Designing a nanobody against bacterial glutamyl-tRNA amidotransferase

The target is a bacterial glutamyl-tRNA amidotransferase, possibly a single domain of it: MTLMERMNEDMKNAMRAKDKFKLQVLRMVLSDFKYAMTAKERSDTLDDESAGKVVKAYHKKLKKSYDAFPETETERRADIQKEIDIVAEYLPPLA

The starting nanobody, numbered sequentially like the target and not by an antibody scheme: QVQLVESGGGSVQAGGSLRLSCAASGSSISAYVMAWFRQAPGKGREGVAVIGFEPEYADAVKGRFTISQDNAKNTLYLQMNSLKPEDTAMYYCAAIMFGFAEDPLENPGLYSYWGQGTQVTVSS

The two are predicted to dock like this:
């Protein structure tokens, strides 16, 4: 099962479980996949290497966003941490 | 990349039944919205049934057709009962990843993967 296939199955499961937060996070990552596919001459698919790079870039953006909020923004930082934890499940394994 | 191959078409008299199968290979169908489309001579492709979350059907087939899938066999099915001459068409299996599906019954242009089709002919 490819990374994109696994993420799409997890979106279906999140919808079934009514997990709106996870579903929205995965939709945002999917939007970055769509952008990458357009840049790859409107491909209908993205290989796991390319998909993994998209996930790594998105995860890095989330970490920067977390650090950009003051520590007094506890609720906002906690929400970003939940996003980070969800996205981390799709990071390529360490080689 | 998923490859789709339909089977189970044929000729039947009105009121009869057929069961179409769509065998998928190369990828698991569990991550996809799976659909049946049909095309009658001289007409465009029209949605028949779709299953991604819950089954949805075109009005013309509600109560007569049942879409189902078996993820273990990687196969999509269409059970067609009470067939009518107007059901005569080439029937196609189609797939798109779950997160890319918008109005999946009404929009054949969404689908990335298509089978070659299987003919269903219903005589009076």
């Amino acid at each position: 099962m490819t990374l994109m296939e696994r993420m799409n199955e997890d979106m279906k499961n999140a919808m079934r479980a009514k997990d709106k937060f996870k579903l929205q996070v995965l939709r945002m990552v999917l939007s970055d996949f769509k952008y990458a596919m357009t840049a790859k001459e409107r491909s209908d698919t993205l290989d796991d290497e390319s998909a993994g790079k998209v996930v790594k870039a998105y995860h890095k953006k989330l970490k920067k966003s977390y650090d950009a909020f003051p520590e007094t923004e506890t609720e906002r930082r906690a929400d970003i941490q939940k996003e980070i934890d969800i996205v981390a499940e799709y990071l390529p394994p360490l080689a | 990349q998923v490859q789709l191959v339909e089977s189970g078409g044929g000729s039947v008299q009105a009121g009869g039944s057929l069961r179409l199968s769509c065998a998928a290979s190369g990828s698991s169908i569990s991550a996809y919205v799976m659909a049946w489309f049909r095309q009658a001579p001289g007409k465009g492709r029209e949605g028949v049934a779709v299953i991604g979350f819950e089954p949805e059907y075109a009005d013309a087939v509600k109560g007569r057709f049942t879409i189902s899938q078996d993820n273990a066999k990687n196969t999509l099915y269409l059970q067609m009962n009470s067939l009518k001459p107007e059901d005569t068409a080439m029937y196609y299996c189609a797939a798109i990843m779950f997160g890319f599906a918008e109005d999946p019954l009404e929009n054949p242009g969404l689908y990335s993967y298509w089978g070659q089709g299987t003919q269903v002919t219903v005589s009076s």

Every structure and binding outcome here is a computational prediction, and none comes from an assay.

Problem. With the starting nanobody as our reference, tell me whether Ala31→Ile compromises predicted binding.

Solution. Yes, severely. Ala31, in the binder's CDR1, rests against the target's Glu5 and Glu9, a helical turn apart. With isoleucine, the mutant cannot be placed reliably on the target. A methyl group fits close against a helix, where a larger, branched side chain probably lacks room.

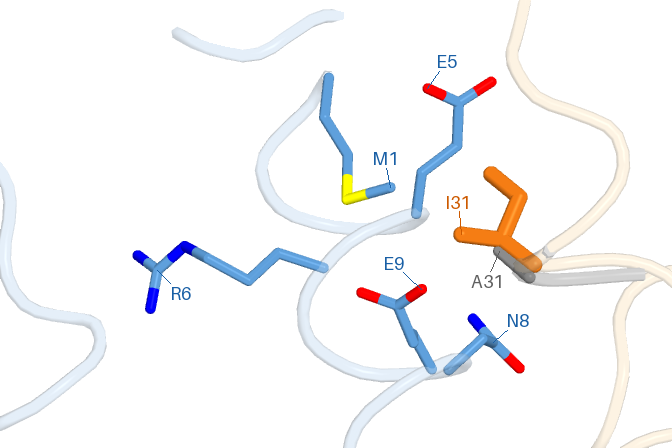
Ala31→Ile laid onto the reference pose near target Glu5, Asn8 and Glu9, with the old side chain gray, the new one orange and target residues blue. Each close-up shows one of several predicted models, with close polar atoms joined by dashes; a bond that most other predictions lack is treated as absent in the text.

Problem. Is the Phe100→Ile mutant predicted to improve on the reference?

Solution. No, it is a long step backward. Phe100, in CDR3, lies against the target's Met4, Leu30, Lys34 and Met37, a largely hydrophobic patch if we include the lysine's carbon chain. The mutant's binding arrangement is uncertain. Isoleucine is hydrophobic too, so the likely loss is the ring's reach and breadth.

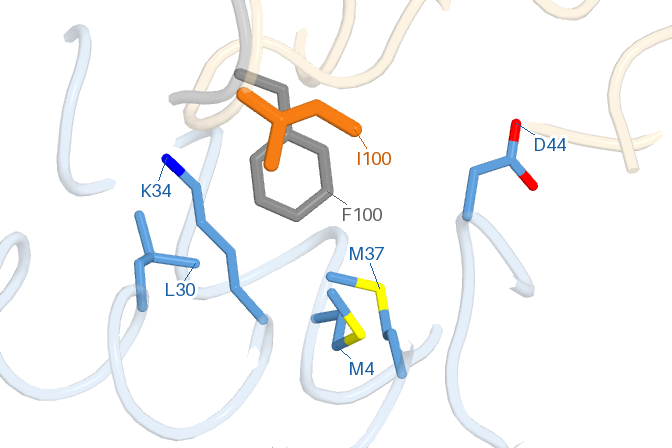
Phe100→Ile with target Met4, Leu30, Lys34 and Met37.

Problem. Pick the word for the predicted binding of Phe98→Tyr: stronger or weaker?

Solution. Weaker, by far. Phe98 of CDR3 nestles against the target's Met11, Lys12 and Met15, while its backbone hydrogen-bonds to target Asn8. Adding just a hydroxyl leaves no dependable model of the complex. The site may have neither space for that group nor a partner to repay the cost of stripping away its water.

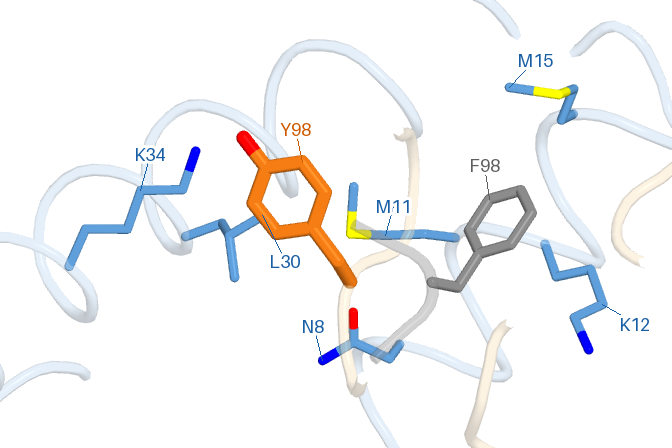
Phe98→Tyr laid onto the reference pose, with target Asn8, Met11, Lys12 and Met15.

Problem. Does Ala31→Asn compromise binding in the prediction?

Solution. Yes, badly. An amide could in principle hydrogen-bond to the target's Glu5 or Glu9, which the alanine only touches, but no convincing complex emerges. A polar and a hydrophobic replacement have now both fared poorly here. Both are larger than alanine, which points to size as the constraint.

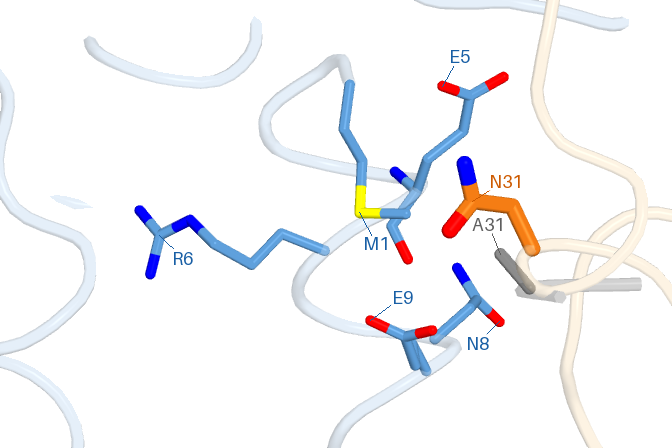
Ala31→Asn laid onto the reference pose, near target Glu5, Asn8 and Glu9.

Problem. Is Tyr32→Leu a predicted improvement over the reference?

Solution. No, it falls far behind. Tyr32 of CDR1 leans on the target's Glu5 and hydrogen-bonds to it, and its backbone bonds to target Lys12. The leucine mutant has no well-defined position on the target. Leucine cannot reproduce the side-chain hydrogen bond, though the missing ring could matter as much or more.

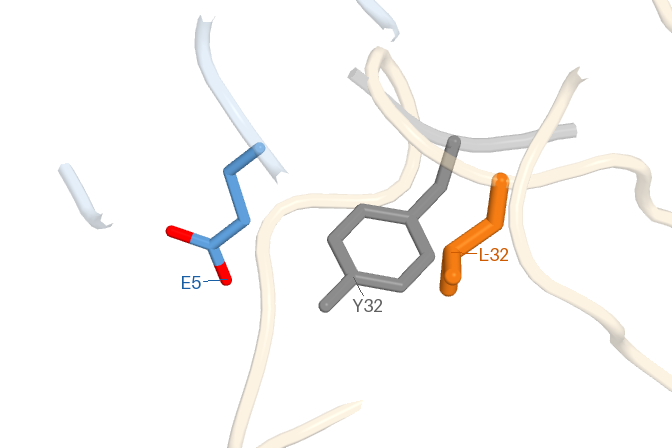
Tyr32→Leu beside target Glu5.

Problem. Should we expect stronger or weaker binding from Ser27→Tyr?

Solution. Weaker. Ser27 of CDR1 hydrogen-bonds to the target's Glu5, whereas the tyrosine only grazes that residue. A backbone hydrogen bond appears between binder Gly52 and target Lys12, but the mutant still trails. Tyrosine has a hydroxyl too, yet probably holds it too far from the backbone to do the serine's job.

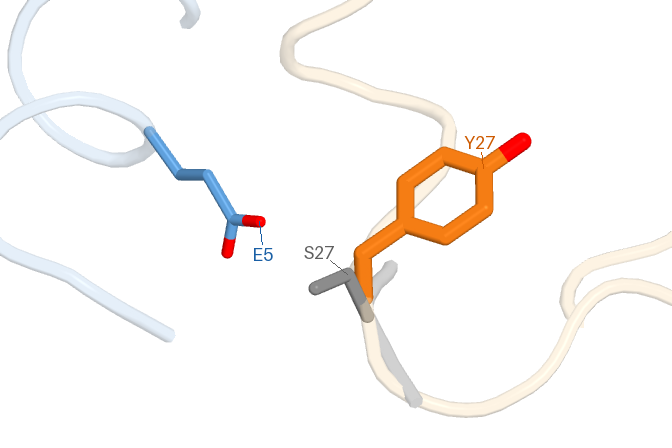
Ser27→Tyr beside target Glu5.

Problem. Tell me whether Gly52→Gln harms modelled binding.

Solution. It does, greatly. Gly52 of CDR2 just brushes the target's Lys12, and the mutant yields no trustworthy complex. So faint a contact does not explain the loss. Glycine permits backbone shapes and tight spaces that other residues do not, so the trouble may lie within the nanobody.

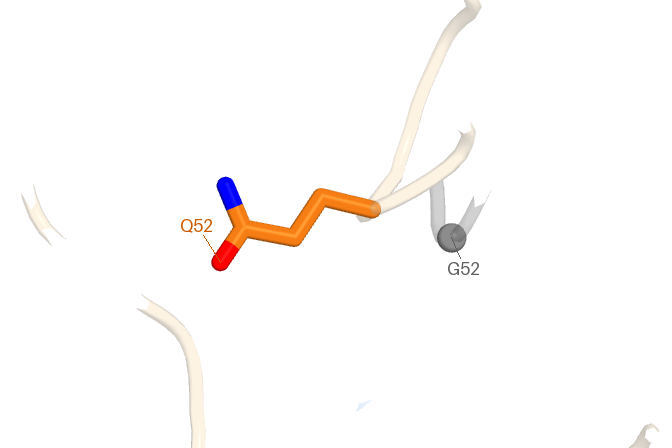
Gly52→Gln, with no target residue close enough to be drawn.

Problem. Is the Met97→Trp mutant predicted to bind better than the reference?

Solution. Yes, much better, and it becomes the new reference. Met97 of CDR3 touches the target's Met4 and Asn8. Tryptophan keeps those contacts, extends to Glu5 and Thr45, and hydrogen-bonds to the backbone of Asp44. Its broad ring, with an NH to donate, seems well suited to spanning the space between the target's helix and its loop.

Other contacts shift too. The backbone of binder Ser28 gains a hydrogen bond to target Glu5, and binder Tyr113 settles against target Asp44 and bonds to its backbone. Binder Tyr32 gives up its hydrogen bond to Glu5. The benefit probably reflects this whole adjustment.

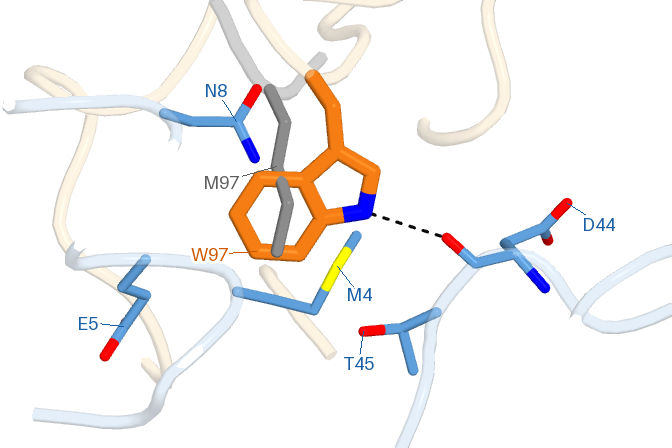
Met97→Trp with target Met4, Glu5, Asn8, Asp44 and Thr45.

Problem. With Trp97 in the reference, is predicted binding stronger or weaker after Ser27→Lys?

Solution. Much weaker. Trading the serine's hydrogen bond to target Glu5 for a salt bridge sounds attractive, but the mutant finds no reliable placement. Opposite charges pair well only if geometry allows. Lysine, like tyrosine, may simply be too long for a spot that serine reaches.

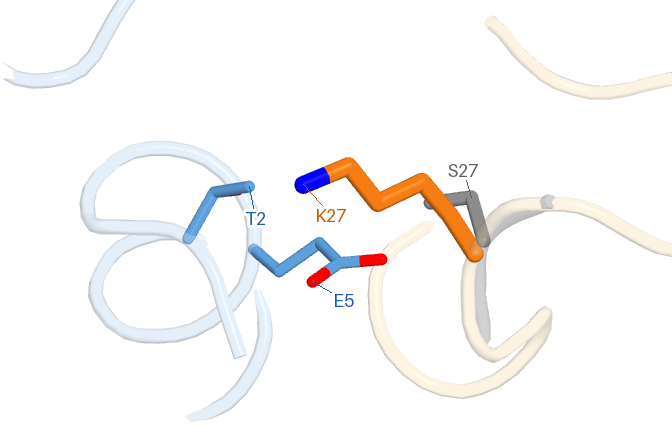
Ser27→Lys laid onto the reference pose, near target Thr2 and Glu5.

Problem. Does Ser112→Phe compromise predicted binding?

Solution. Yes, heavily. Ser112 of CDR3 sits against Asp44 in the target's loop, and with phenylalanine the model of the complex becomes unreliable. A bulky nonpolar ring is a poor neighbor for a carboxylate, and it may also crowd the loop where Trp97 and Tyr113 of the binder make their hydrogen bonds.

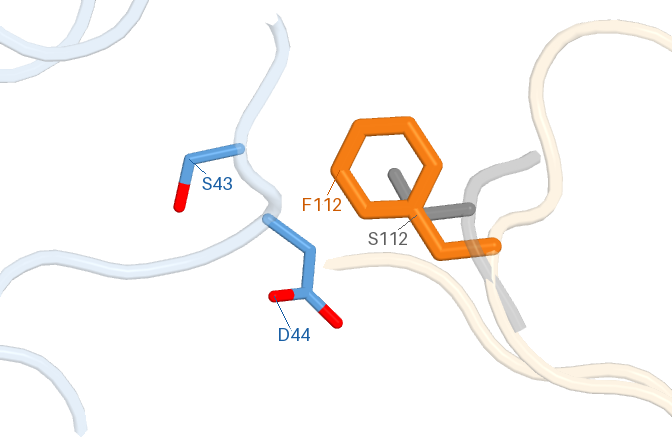
Ser112→Phe beside target Ser43 and Asp44.

Problem. Is Tyr32→Val expected to improve on the reference?

Solution. No, it is a major setback, with no clear binding arrangement. In this reference, Tyr32 holds the target only through its backbone hydrogen bond to Lys12, which valine could in principle also make. The contacts alone therefore do not explain the result. Perhaps the ring supports the binder's loops and keeps that backbone in place.

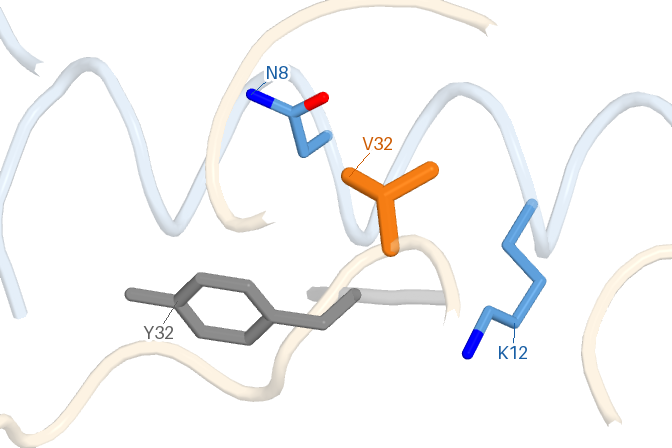
Tyr32→Val laid onto the reference pose, near target Asn8 and Lys12.

Problem. Choose the word for the modelled binding of Tyr113→Pro: stronger or weaker?

Solution. Far weaker. Tyr113, at the end of CDR3, lies along the target's Asp44 and hydrogen-bonds to its backbone. The proline mutant cannot be positioned with any certainty. Proline has no hydrogen-bond donor and restricts the main chain, so it could both remove the contact and distort CDR3.

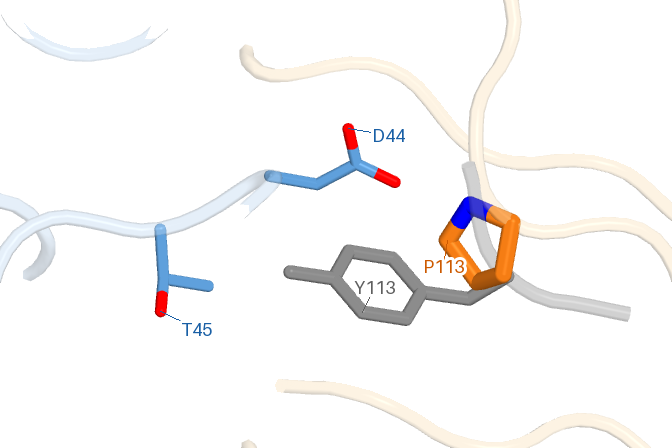
Tyr113→Pro beside target Asp44 and Thr45.

Problem. Tell me whether Phe98→Leu is predicted to impair binding.

Solution. Yes, sharply. Leucine retains the hydrophobic character that suits the target's Met11, Met15 and the carbon chain of Lys12, yet no credible complex results. Taken with the tyrosine mutant, this suggests a close fit to phenylalanine: leucine would fill too little, and tyrosine would add an unwelcome polar tip.

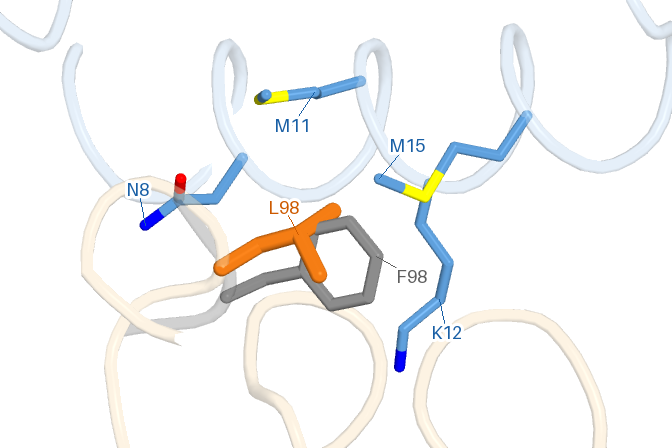
Phe98→Leu with target Asn8, Met11, Lys12 and Met15.

Problem. Does the Tyr32→Ser mutant surpass the reference in predicted binding?

Solution. No, it is far worse. Serine keeps a hydroxyl and a backbone that could bond to the target's Lys12, but the mutant's placement is unresolved. A hydroxyl on a short side chain appears to be no substitute for tyrosine, consistent with a structural role for the ring.

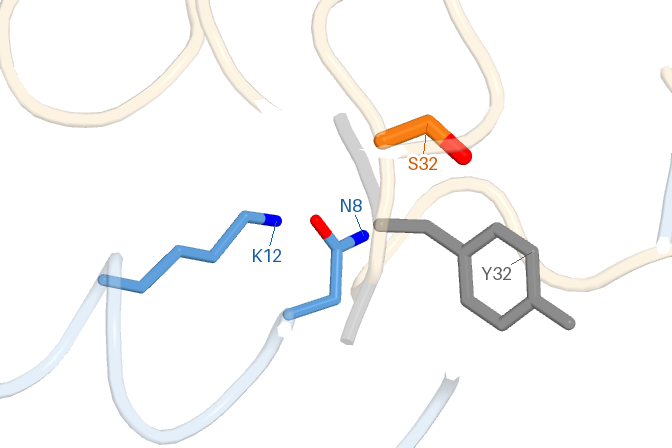
Tyr32→Ser near target Asn8 and Lys12.

Problem. Which is predicted for Tyr32→Glu, stronger binding or weaker?

Solution. Considerably weaker. Where Tyr32 makes its backbone bond to the target's Lys12, glutamate might add a charge pair, but again there is no dependable complex. Nearby target Glu9 could repel it. Still, leucine, valine and serine fare as poorly without any charge, so the simplest inference is that the tyrosine ring is needed.

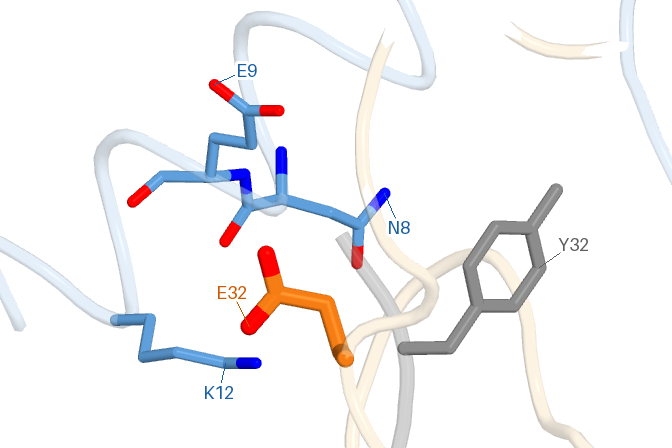
Tyr32→Glu laid onto the reference pose, near target Asn8, Glu9 and Lys12.

Problem. Does Phe53→Tyr compromise binding in the model?

Solution. No, predicted binding is about the same, and the reference stays. At this CDR2 position, either ring rests on the target's Met15 and Arg16. Binder Ser30 loses its packing against target Glu9, with little apparent cost. Unlike at position 98, the hydroxyl is tolerated, perhaps because it can point toward water.

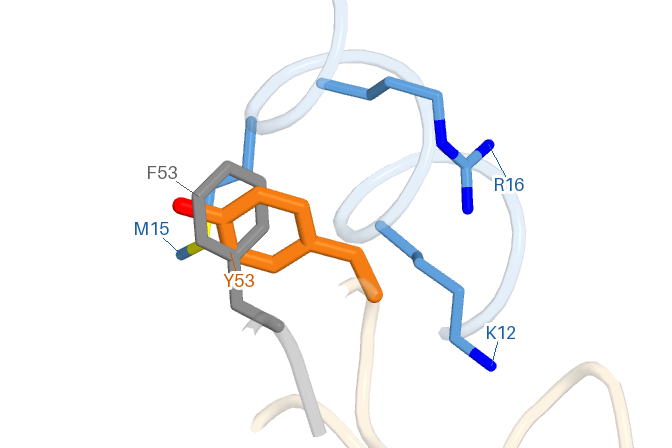
Phe53→Tyr with target Lys12, Met15 and Arg16.

Problem. Is Leu110→Thr a predicted improvement over the reference?

Solution. Yes, an improvement, and it becomes the reference. Neither leucine nor threonine at this CDR3 position makes a lasting contact with the target. The gain appears elsewhere, as a salt bridge between binder Glu102 and target Lys34. The smaller, more polar residue may let CDR3 settle so that these charges meet, though that link is an inference.

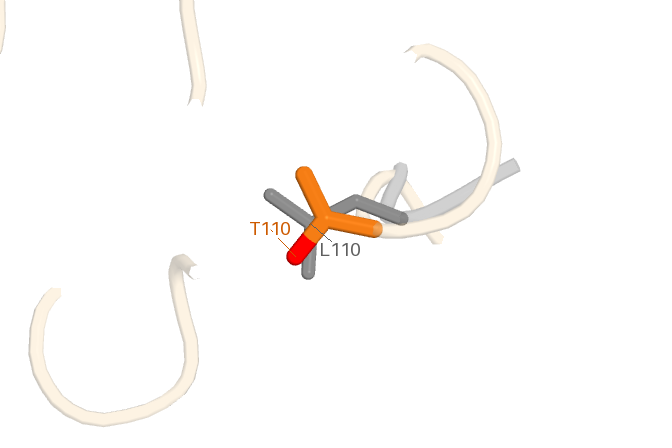
Leu110→Thr, with no target residue close enough to be drawn.

The best design overall carries Met97→Trp and Leu110→Thr. It is predicted to bind far better than the starting nanobody, with a confidently modelled interface: QVQLVESGGGSVQAGGSLRLSCAASGSSISAYVMAWFRQAPGKGREGVAVIGFEPEYADAVKGRFTISQDNAKNTLYLQMNSLKPEDTAMYYCAAIWFGFAEDPLENPGTYSYWGQGTQVTVSS

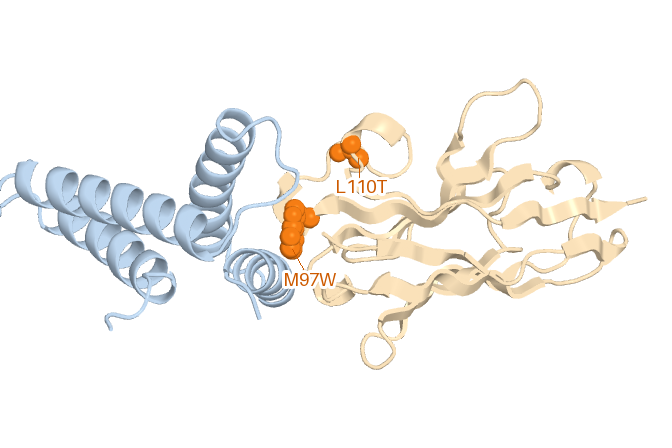
The whole final complex, with the target pale blue, the binder pale orange and the side chains that differ from the start shown as orange spheres.

What, then, does this target want from a binder? The predictions favor an aromatic core in CDR3. Trp97 spans from the target's Met4, Glu5 and Asn8 to the loop at Asp44 and Thr45. Phe98 covers target Met11, Lys12 and Met15, and Phe100 covers Met4, Leu30, Lys34 and Met37, while the backbones of binder Phe98 and Gly99 hydrogen-bond to target Asn8. Nearby, the models favor a small Ser112 and a hydrogen-bonding Tyr113 against target Asp44, and threonine over leucine at binder position 110, with Glu102 paired to target Lys34.

In CDR1, the predictions favor small residues facing the target's Glu5 and Glu9, with Ser27 and Ser30 making hydrogen bonds and Ala31 fitting close. They also favor keeping the binder's Tyr32 and Gly52, although direct contacts explain little of their importance. Binder position 53 accepts either phenylalanine or tyrosine against target Met15 and Arg16.

The predictions argue against added bulk at binder positions 27, 31, 52 and 112, aliphatic substitutes for the rings at 32, 98 and 100, a hydroxyl on the ring at 98, and proline at 113. Nor do they reward the opposite charges tried at 27 and 32, which suggests that a side chain must first fit its place before its charge can help.